# Substitutions in a minibinder against a Mucorales coatomer protein

The target is a coatomer WD associated region domain-containing protein from Mucorales.

Target sequence: MEEDGTPENYAWFISRGAEMCDVGDGVSSKPNTCTLHKLVYPTQPGGAFRLEEVKKYKHEDYHANSWLVKITSNGRYILAPTIYGQIFVFNILTGQLTAILKDHEDIEVRDVIFHPYRPLVFSSGDDGCVKVYTYKTHTDHEGQDMDVALDISIV

Starting binder: NRKYIFRLQINGKDFIAFFDGDDDDDDEELIEAAVEELEEEAEKESDGDDDASAELYEAIKIFLAFIKLFLKKELKKGEKYKYHNITLMIFR

Modelled complex:
Amino acid sequence: MEEDGTPENYAWFISRGAEMCDVGDGVSSKPNTCTLHKLVYPTQPGGAFRLEEVKKYKHEDYHANSWLVKITSNGRYILAPTIYGQIFVFNILTGQLTAILKDHEDIEVRDVIFHPYRPLVFSSGDDGCVKVYTYKTHTDHEGQDMDVALDISIV
Amino acid sequence: NRKYIFRLQINGKDFIAFFDGDDDDDDEELIEAAVEELEEEAEKESDGDDDASAELYEAIKIFLAFIKLFLKKELKKGEKYKYHNITLMIFR
Repeated sequence: MEEDGTPENYAWFISRGAEMCDVGDGVSSKPNTCTLHKLVYPTQPGGAFRLEEVKKYKHEDYHANSWLVKITSNGRYILAPTIYGQIFVFNILTGQLTAILKDHEDIEVRDVIFHPYRPLVFSSGDDGCVKVYTYKTHTDHEGQDMDVALDISIV
Repeated sequence: NRKYIFRLQINGKDFIAFFDGDDDDDDEELIEAAVEELEEEAEKESDGDDDASAELYEAIKIFLAFIKLFLKKELKKGEKYKYHNITLMIFR
């Protein structure tokens, strides 16, 4: 039978954001939240698109209240830098915070990227530094992420 | 004001859309203007009818669909705050 109910096509997006509100002598916001979204798009012309929120990632110290601070992902982890020199590492599948990298000075970390072919992460901060990390991930022999130890070190 | 940044990284290039609007305006028109701008950018990056150009154009259309749907949800929330910032990535 040729006409299978072909699974819908998906595209995955991550976002971060927060509500900002005025306080006395300035603008303040709640901690940021990262969100995983699934966009379902049709396999046929004229079909409907659908956007679903899949998971949220939170931590009370996750502050990125500068709209140019970027997040990134390799499909397994979200790297979420802060305005206080930290990089939060969330496991996409489990939703758990697996690490907080604190190697920049207490000022904005502007960008963080995965190397496309090596187990390397690069971060840049307003402290004038670029940090380079290497990492490993572990999965059990059933292919399931367990308490994955993300071994990260400065190179 | 409400501020959103949408970012698509593909083939070593960034496609970025900014939305900085008041909730008084016709947000649908603002969204369509941003979509049109990104479609024009995609056409500039195409240099003929290569399969790679077609894949890029398809990825941008998916990205634009995300932007439209995401903003419609966010604007319905009736946010009262002056500033909201989002950075997005696509992965498959």

All structures and binding effects described here are predicted by computation, and none is measured.

## Helix 2 and the aromatic contacts

The first candidate is A65N+L88F. In the starting binder, which serves as the initial reference, A65 in helix 2 rests on target F49, and L88 in strand 3 touches target S15. The candidate is far inferior by the score. It adopts a different pose in which neither new residue holds a steady contact. The extra bulk may be hard to fit into the starting arrangement.

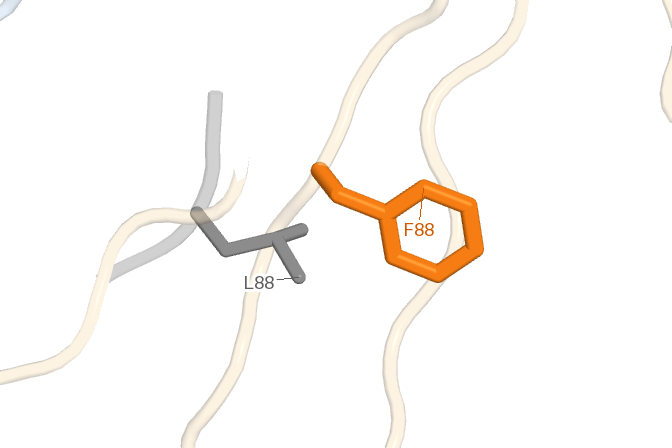
L88F with the old binder overlaid on the new pose and no target residue near enough to draw; close-ups show old side chains in gray, new ones in orange and target residues in blue. These views use one predicted model apiece and draw its polar contacts as dashes; the text counts only contacts that most of the models share.

F66M+Y83F alters F66, which lies against target F13, H37 and L51, and Y83, a strand 3 residue touching target W67. By the score, the pair is far inferior. No reliable pose emerges, so the cost of losing the ring at 66 cannot be separated from that of losing the hydroxyl at 83.

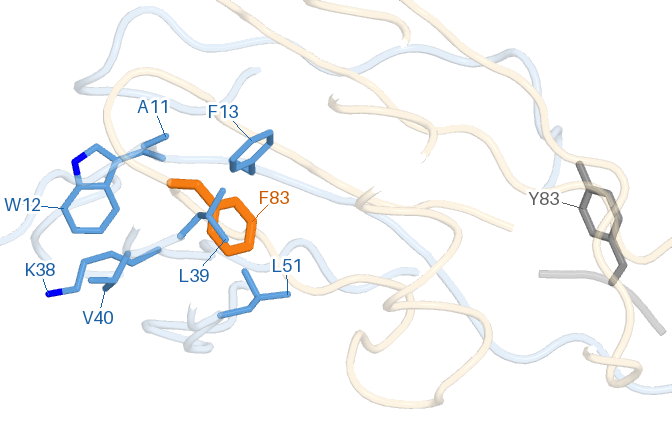
Y83F overlaid on the earlier pose, with target residues including W12, F13, L39 and L51.

A65V+F66I puts branched side chains at the helix positions facing target F49 and the F13/H37/L51 patch. This candidate also proves far inferior. The pose shifts, and V65 adds target L39, but I66 keeps only F13. Binder K73 loses its hydrogen bond to the target L51 backbone. Isoleucine probably cannot span the surface that a flat ring covers.

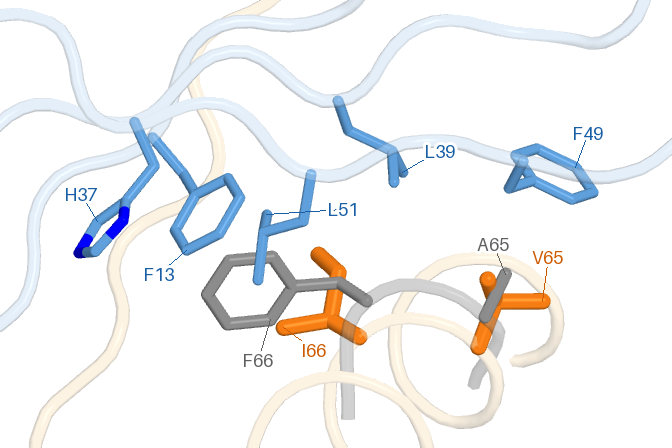
F66I and A65V with target F13, H37, L39, F49 and L51.

F70A+Y81Q replaces helix residue F70, which contacts target H37 and L51, and loop residue Y81, which lies on target E19, M20 and C21. The result is inferior to the reference. A70 only grazes target L51 and Q81 only grazes M20, while the binder's K73 hydrogen bond disappears. A new contact between binder F63 and target F13 apparently does not make up for two lost rings.

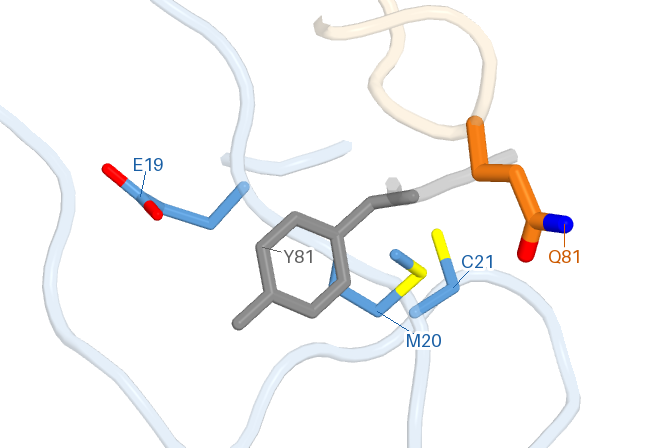
Y81Q with target E19, M20 and C21.

## Strand 3 and the neighboring helix

In T87I+I90G, both substitutions fall in strand 3, where T87 touches target K70 and I71, and I90 touches target F13. The candidate is superior by the score and becomes the reference. In a shifted pose, I87 contacts target I71 and T72 and forms a backbone hydrogen bond with I14, while G90 forms one with target W12. Binder D14 gains a salt bridge to target K70, and binder Q9 bonds to the target I71 backbone. Strand pairing, supported by a more hydrophobic residue at 87, plausibly explains the gain, although neither substitution is isolated.

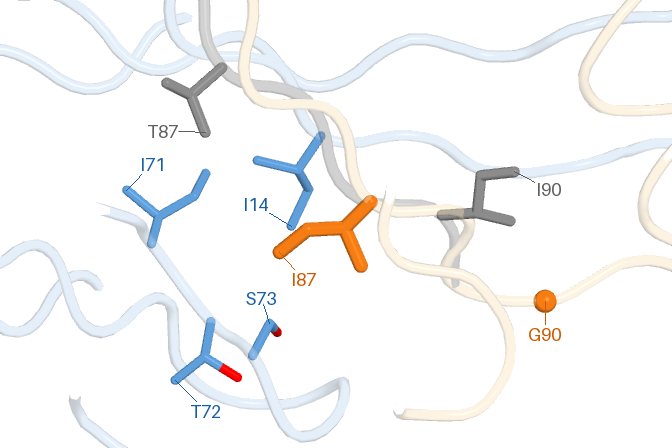
T87I and I90G with target I14, I71, T72 and S73, the old binder overlaid on the new pose.

F66E+L69M changes the helix residue covering target F13, H37 and L51, along with L69, which meets target F49, R50 and L51. The score rates it far inferior, and its pose is uncertain. Burying a carboxylate against a largely nonpolar patch is a likely cost, though L69M may contribute.

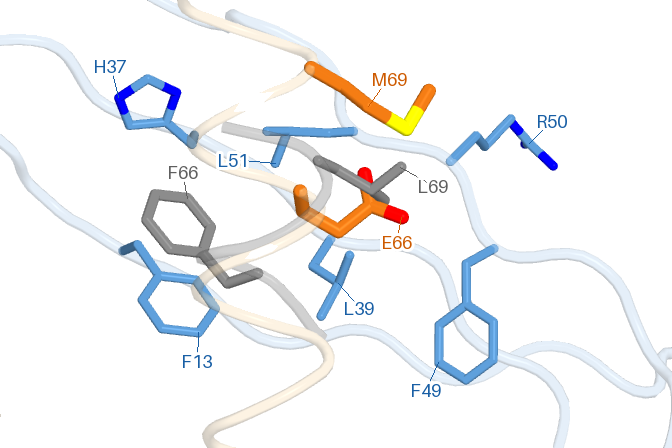
F66E and L69M overlaid on the earlier pose, with target F13, H37, F49, R50 and L51.

A65N+M89L involves A65, still on target F49, and M89, which bonds to the target W12 backbone and touches W12, F13, I14, S73 and G75. This pair is superior, and both substitutions are carried forward. N65 stays on target F49, while L89 keeps the backbone bond and contacts just W12 and I14. Binder K73 regains its bond to target L51, although binder Y83 loses one to target W67. The contacts do not clearly explain the gain, but A65N is evidently acceptable in this setting.

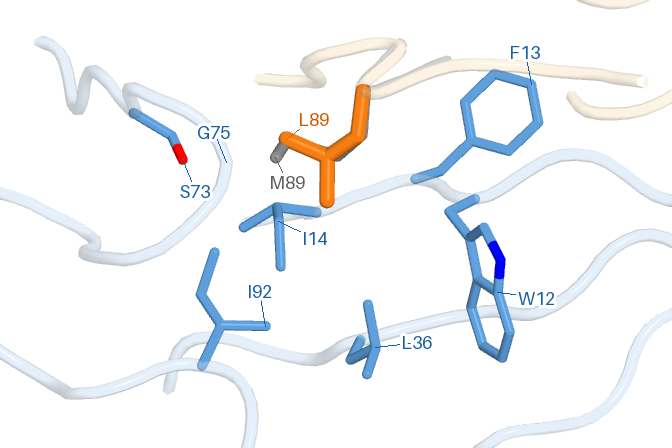
M89L with target residues including W12, F13, I14, S73 and G75.

## Contacts around target W67 and K70

D14L+Y83Q replaces D14, the strand 2 partner of target K70, and Y83, which touches target R16, A18 and W67 and bonds to the A18 and V69 backbones. It is inferior by the score. L14 has no stable contact. Q83 keeps target A18 and W67 and adds M20, but loses R16 and V69. Removing the charge pair and shortening the reach of residue 83 could each matter.

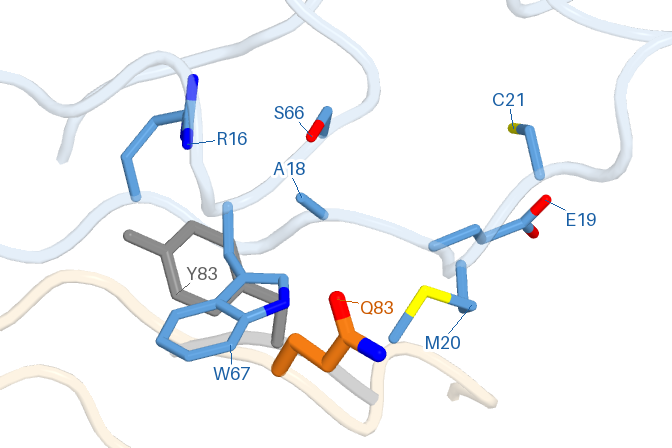
Y83Q with target residues including R16, A18, M20 and W67.

F66V+N85L changes the ring on target F13, H37 and L51, together with N85 in strand 3, which touches target K70 and bonds to the R16 and I71 backbones. The outcome is far inferior to the reference. V66 reaches target F13 and L39 but neither H37 nor L51. L85 retains the R16 backbone bond, yet its nonpolar side chain can only rest against target I71. Reduced coverage and a lost hydrogen bond are both likely costs.

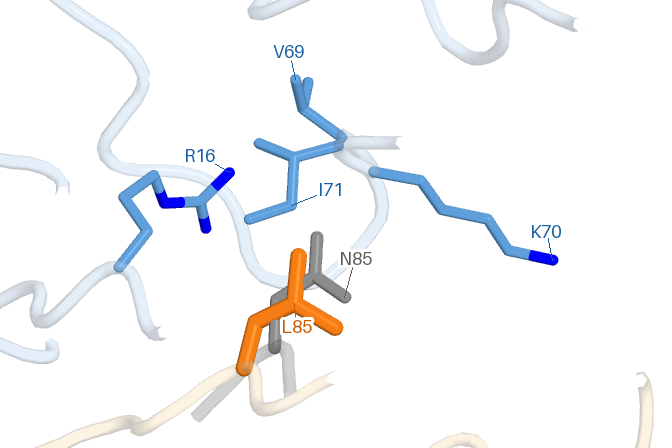
N85L with target R16, V69, K70 and I71.

## The C-terminal strand and its flanks

I62H+F91W alters helix residue I62, on target F13 and Y41, and strand residue F91, on target A11. By the score, this candidate is far inferior. H62 trades target F13 for F49, and the larger W91 still touches only A11. Binder K73 and K82 lose hydrogen bonds to target L51 and A18, respectively, which suggests that the new rings disturb the wider fit.

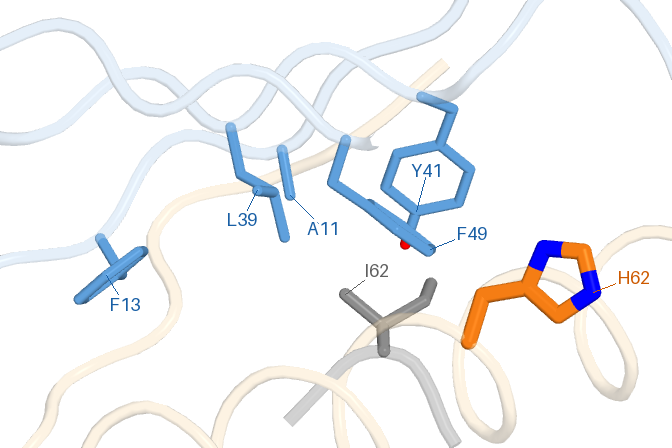
I62H with target A11, F13, L39, Y41 and F49.

Y83D+L89F+G90M changes the tyrosine spanning target R16, A18 and W67, the leucine on target W12 and I14, and the glycine bonded to W12. The combination is far inferior. D83 makes only a marginal contact with target G17. F89 moves to target F13 and loses its backbone bond, while M90 takes over the W12 and I14 contacts. The binder's D14 salt bridge also breaks, consistent with a displaced strand.

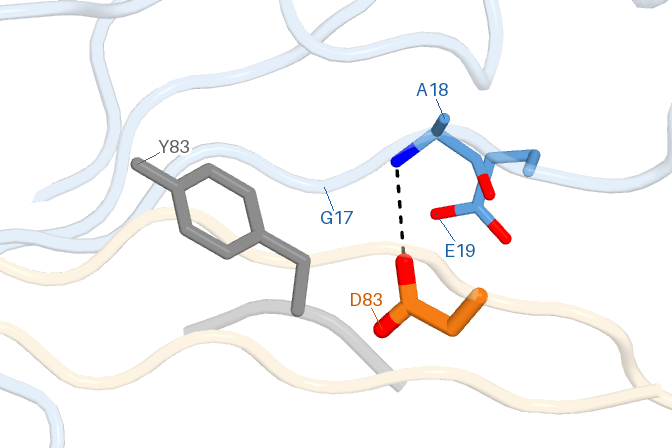
Y83D with target G17, A18 and E19, the old binder overlaid on the new pose.

N65L+I87F enlarges the residues facing target F49 and target I71 and T72. The score places it far below the reference. L65 adds target L39 and F87 adds target S73, but binder L69 loses target F49 and R50. The added bulk may push the helix out of place, so new local contacts need not improve predicted binding.

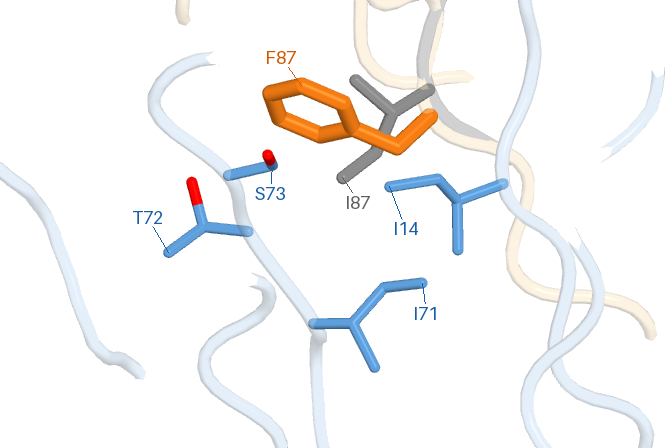
I87F with target I14, I71, T72 and S73.

Y81H+I87M replaces Y81, now lying along target G17, A18 and E19, and I87, on target I71 and T72. This candidate is inferior. H81 keeps the same partners, whereas M87 gives up target I71 for I14 and S73. Binder I5, F70 and Y83 each lose a contact. Flexible methionine may seat the strand less well than isoleucine.

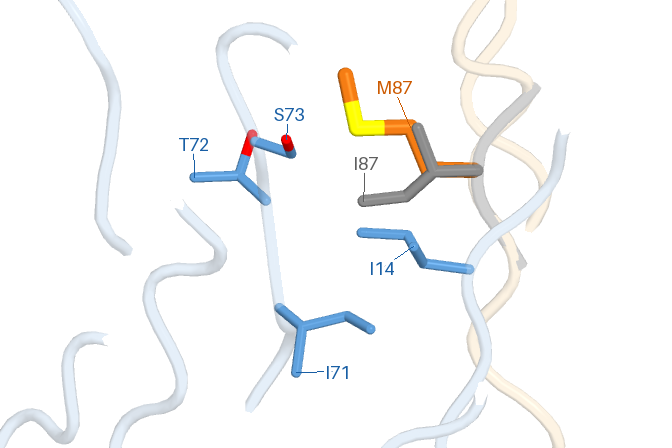
I87M with target I14, I71, T72 and S73.

L88F+F91A+R92S covers the strand's end, where L88 touches target F13, F91 touches target A11, and R92 pairs with the target Y10 backbone. Superior by the score, it becomes the new reference. All three contacts persist, and binder N85 gains a hydrogen bond to target R16. Smaller terminal residues may let the strand settle while F88 stacks against target F13, but the contributions are not separable. Like A65N, L88F is acceptable in a different context from the first candidate.

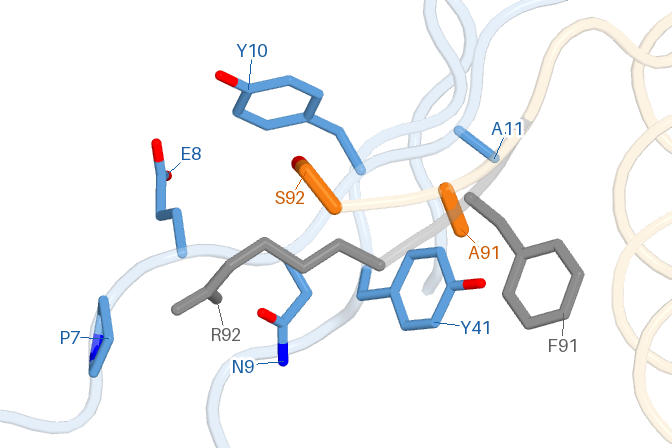
R92S and F91A with target residues including N9, Y10, A11 and Y41.

R7V+D14K+I87V changes R7 in strand 1, which sits against the like-charged target K70, D14, which pairs with that lysine, and I87, on target I71 and T72. The candidate is far inferior. V7 still touches target K70, K14 pairs with target D111 instead, V87 loses target T72, and the added N85 bond to target R16 disappears. Any relief of repulsion at position 7 seems outweighed by these losses.

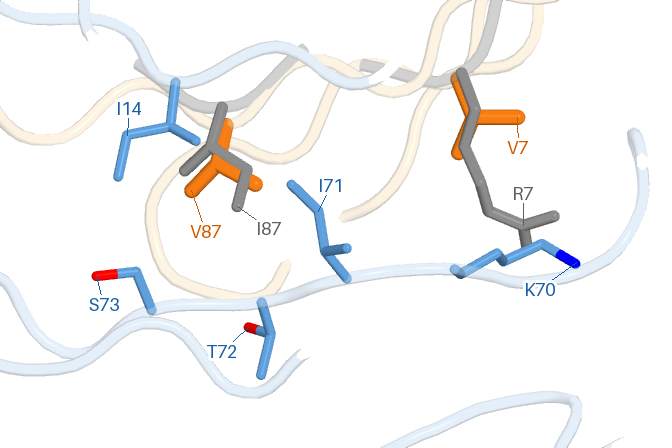
I87V and R7V with target I14, K70, I71, T72 and S73.

## The resulting interface

The best design carries A65N+T87I+L88F+M89L+I90G+F91A+R92S. It is far superior to the starting binder by the score, and its interface is predicted with confidence.

Final binder: NRKYIFRLQINGKDFIAFFDGDDDDDDEELIEAAVEELEEEAEKESDGDDDASAELYEAIKIFLNFIKLFLKKELKKGEKYKYHNIIFLGAS

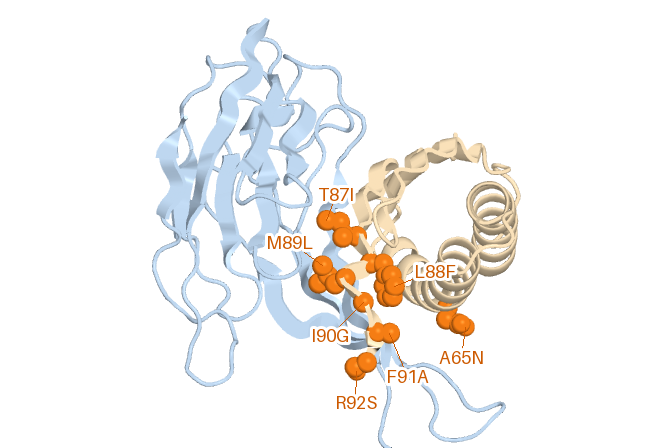
The final complex, with the target in pale blue, the binder in pale orange and side chains that differ from the start as orange spheres.

Because every candidate combines substitutions, preferences at single positions remain inferences. The predictions favor a binder whose strand 3 pairs with the target backbone from Y10 to A18. Along that strand, they favor Y83 against target R16 and W67, a hydrogen-bonding asparagine at 85, and isoleucine at 87 against target I71 and T72. Hydrophobic F88 and L89 cover target F13, W12 and I14, followed by small residues at 90 to 92.

On helix 2, the predictions favor an aromatic F66 across target F13, H37 and L51, supported by nonpolar I62, L69 and F70, with a compact residue at 65. At the flanks, they favor binder Y81 along target G17 to E19 and an acidic residue at 14 opposite target K70.

The predictions disfavor replacing F66 or Y83, removing or reversing the charge at 14, and exchanging I87 for a larger, smaller or more flexible side chain. Branched hydrophobic residues at 65 and added bulk at 90 or 91 also appear only in inferior candidates.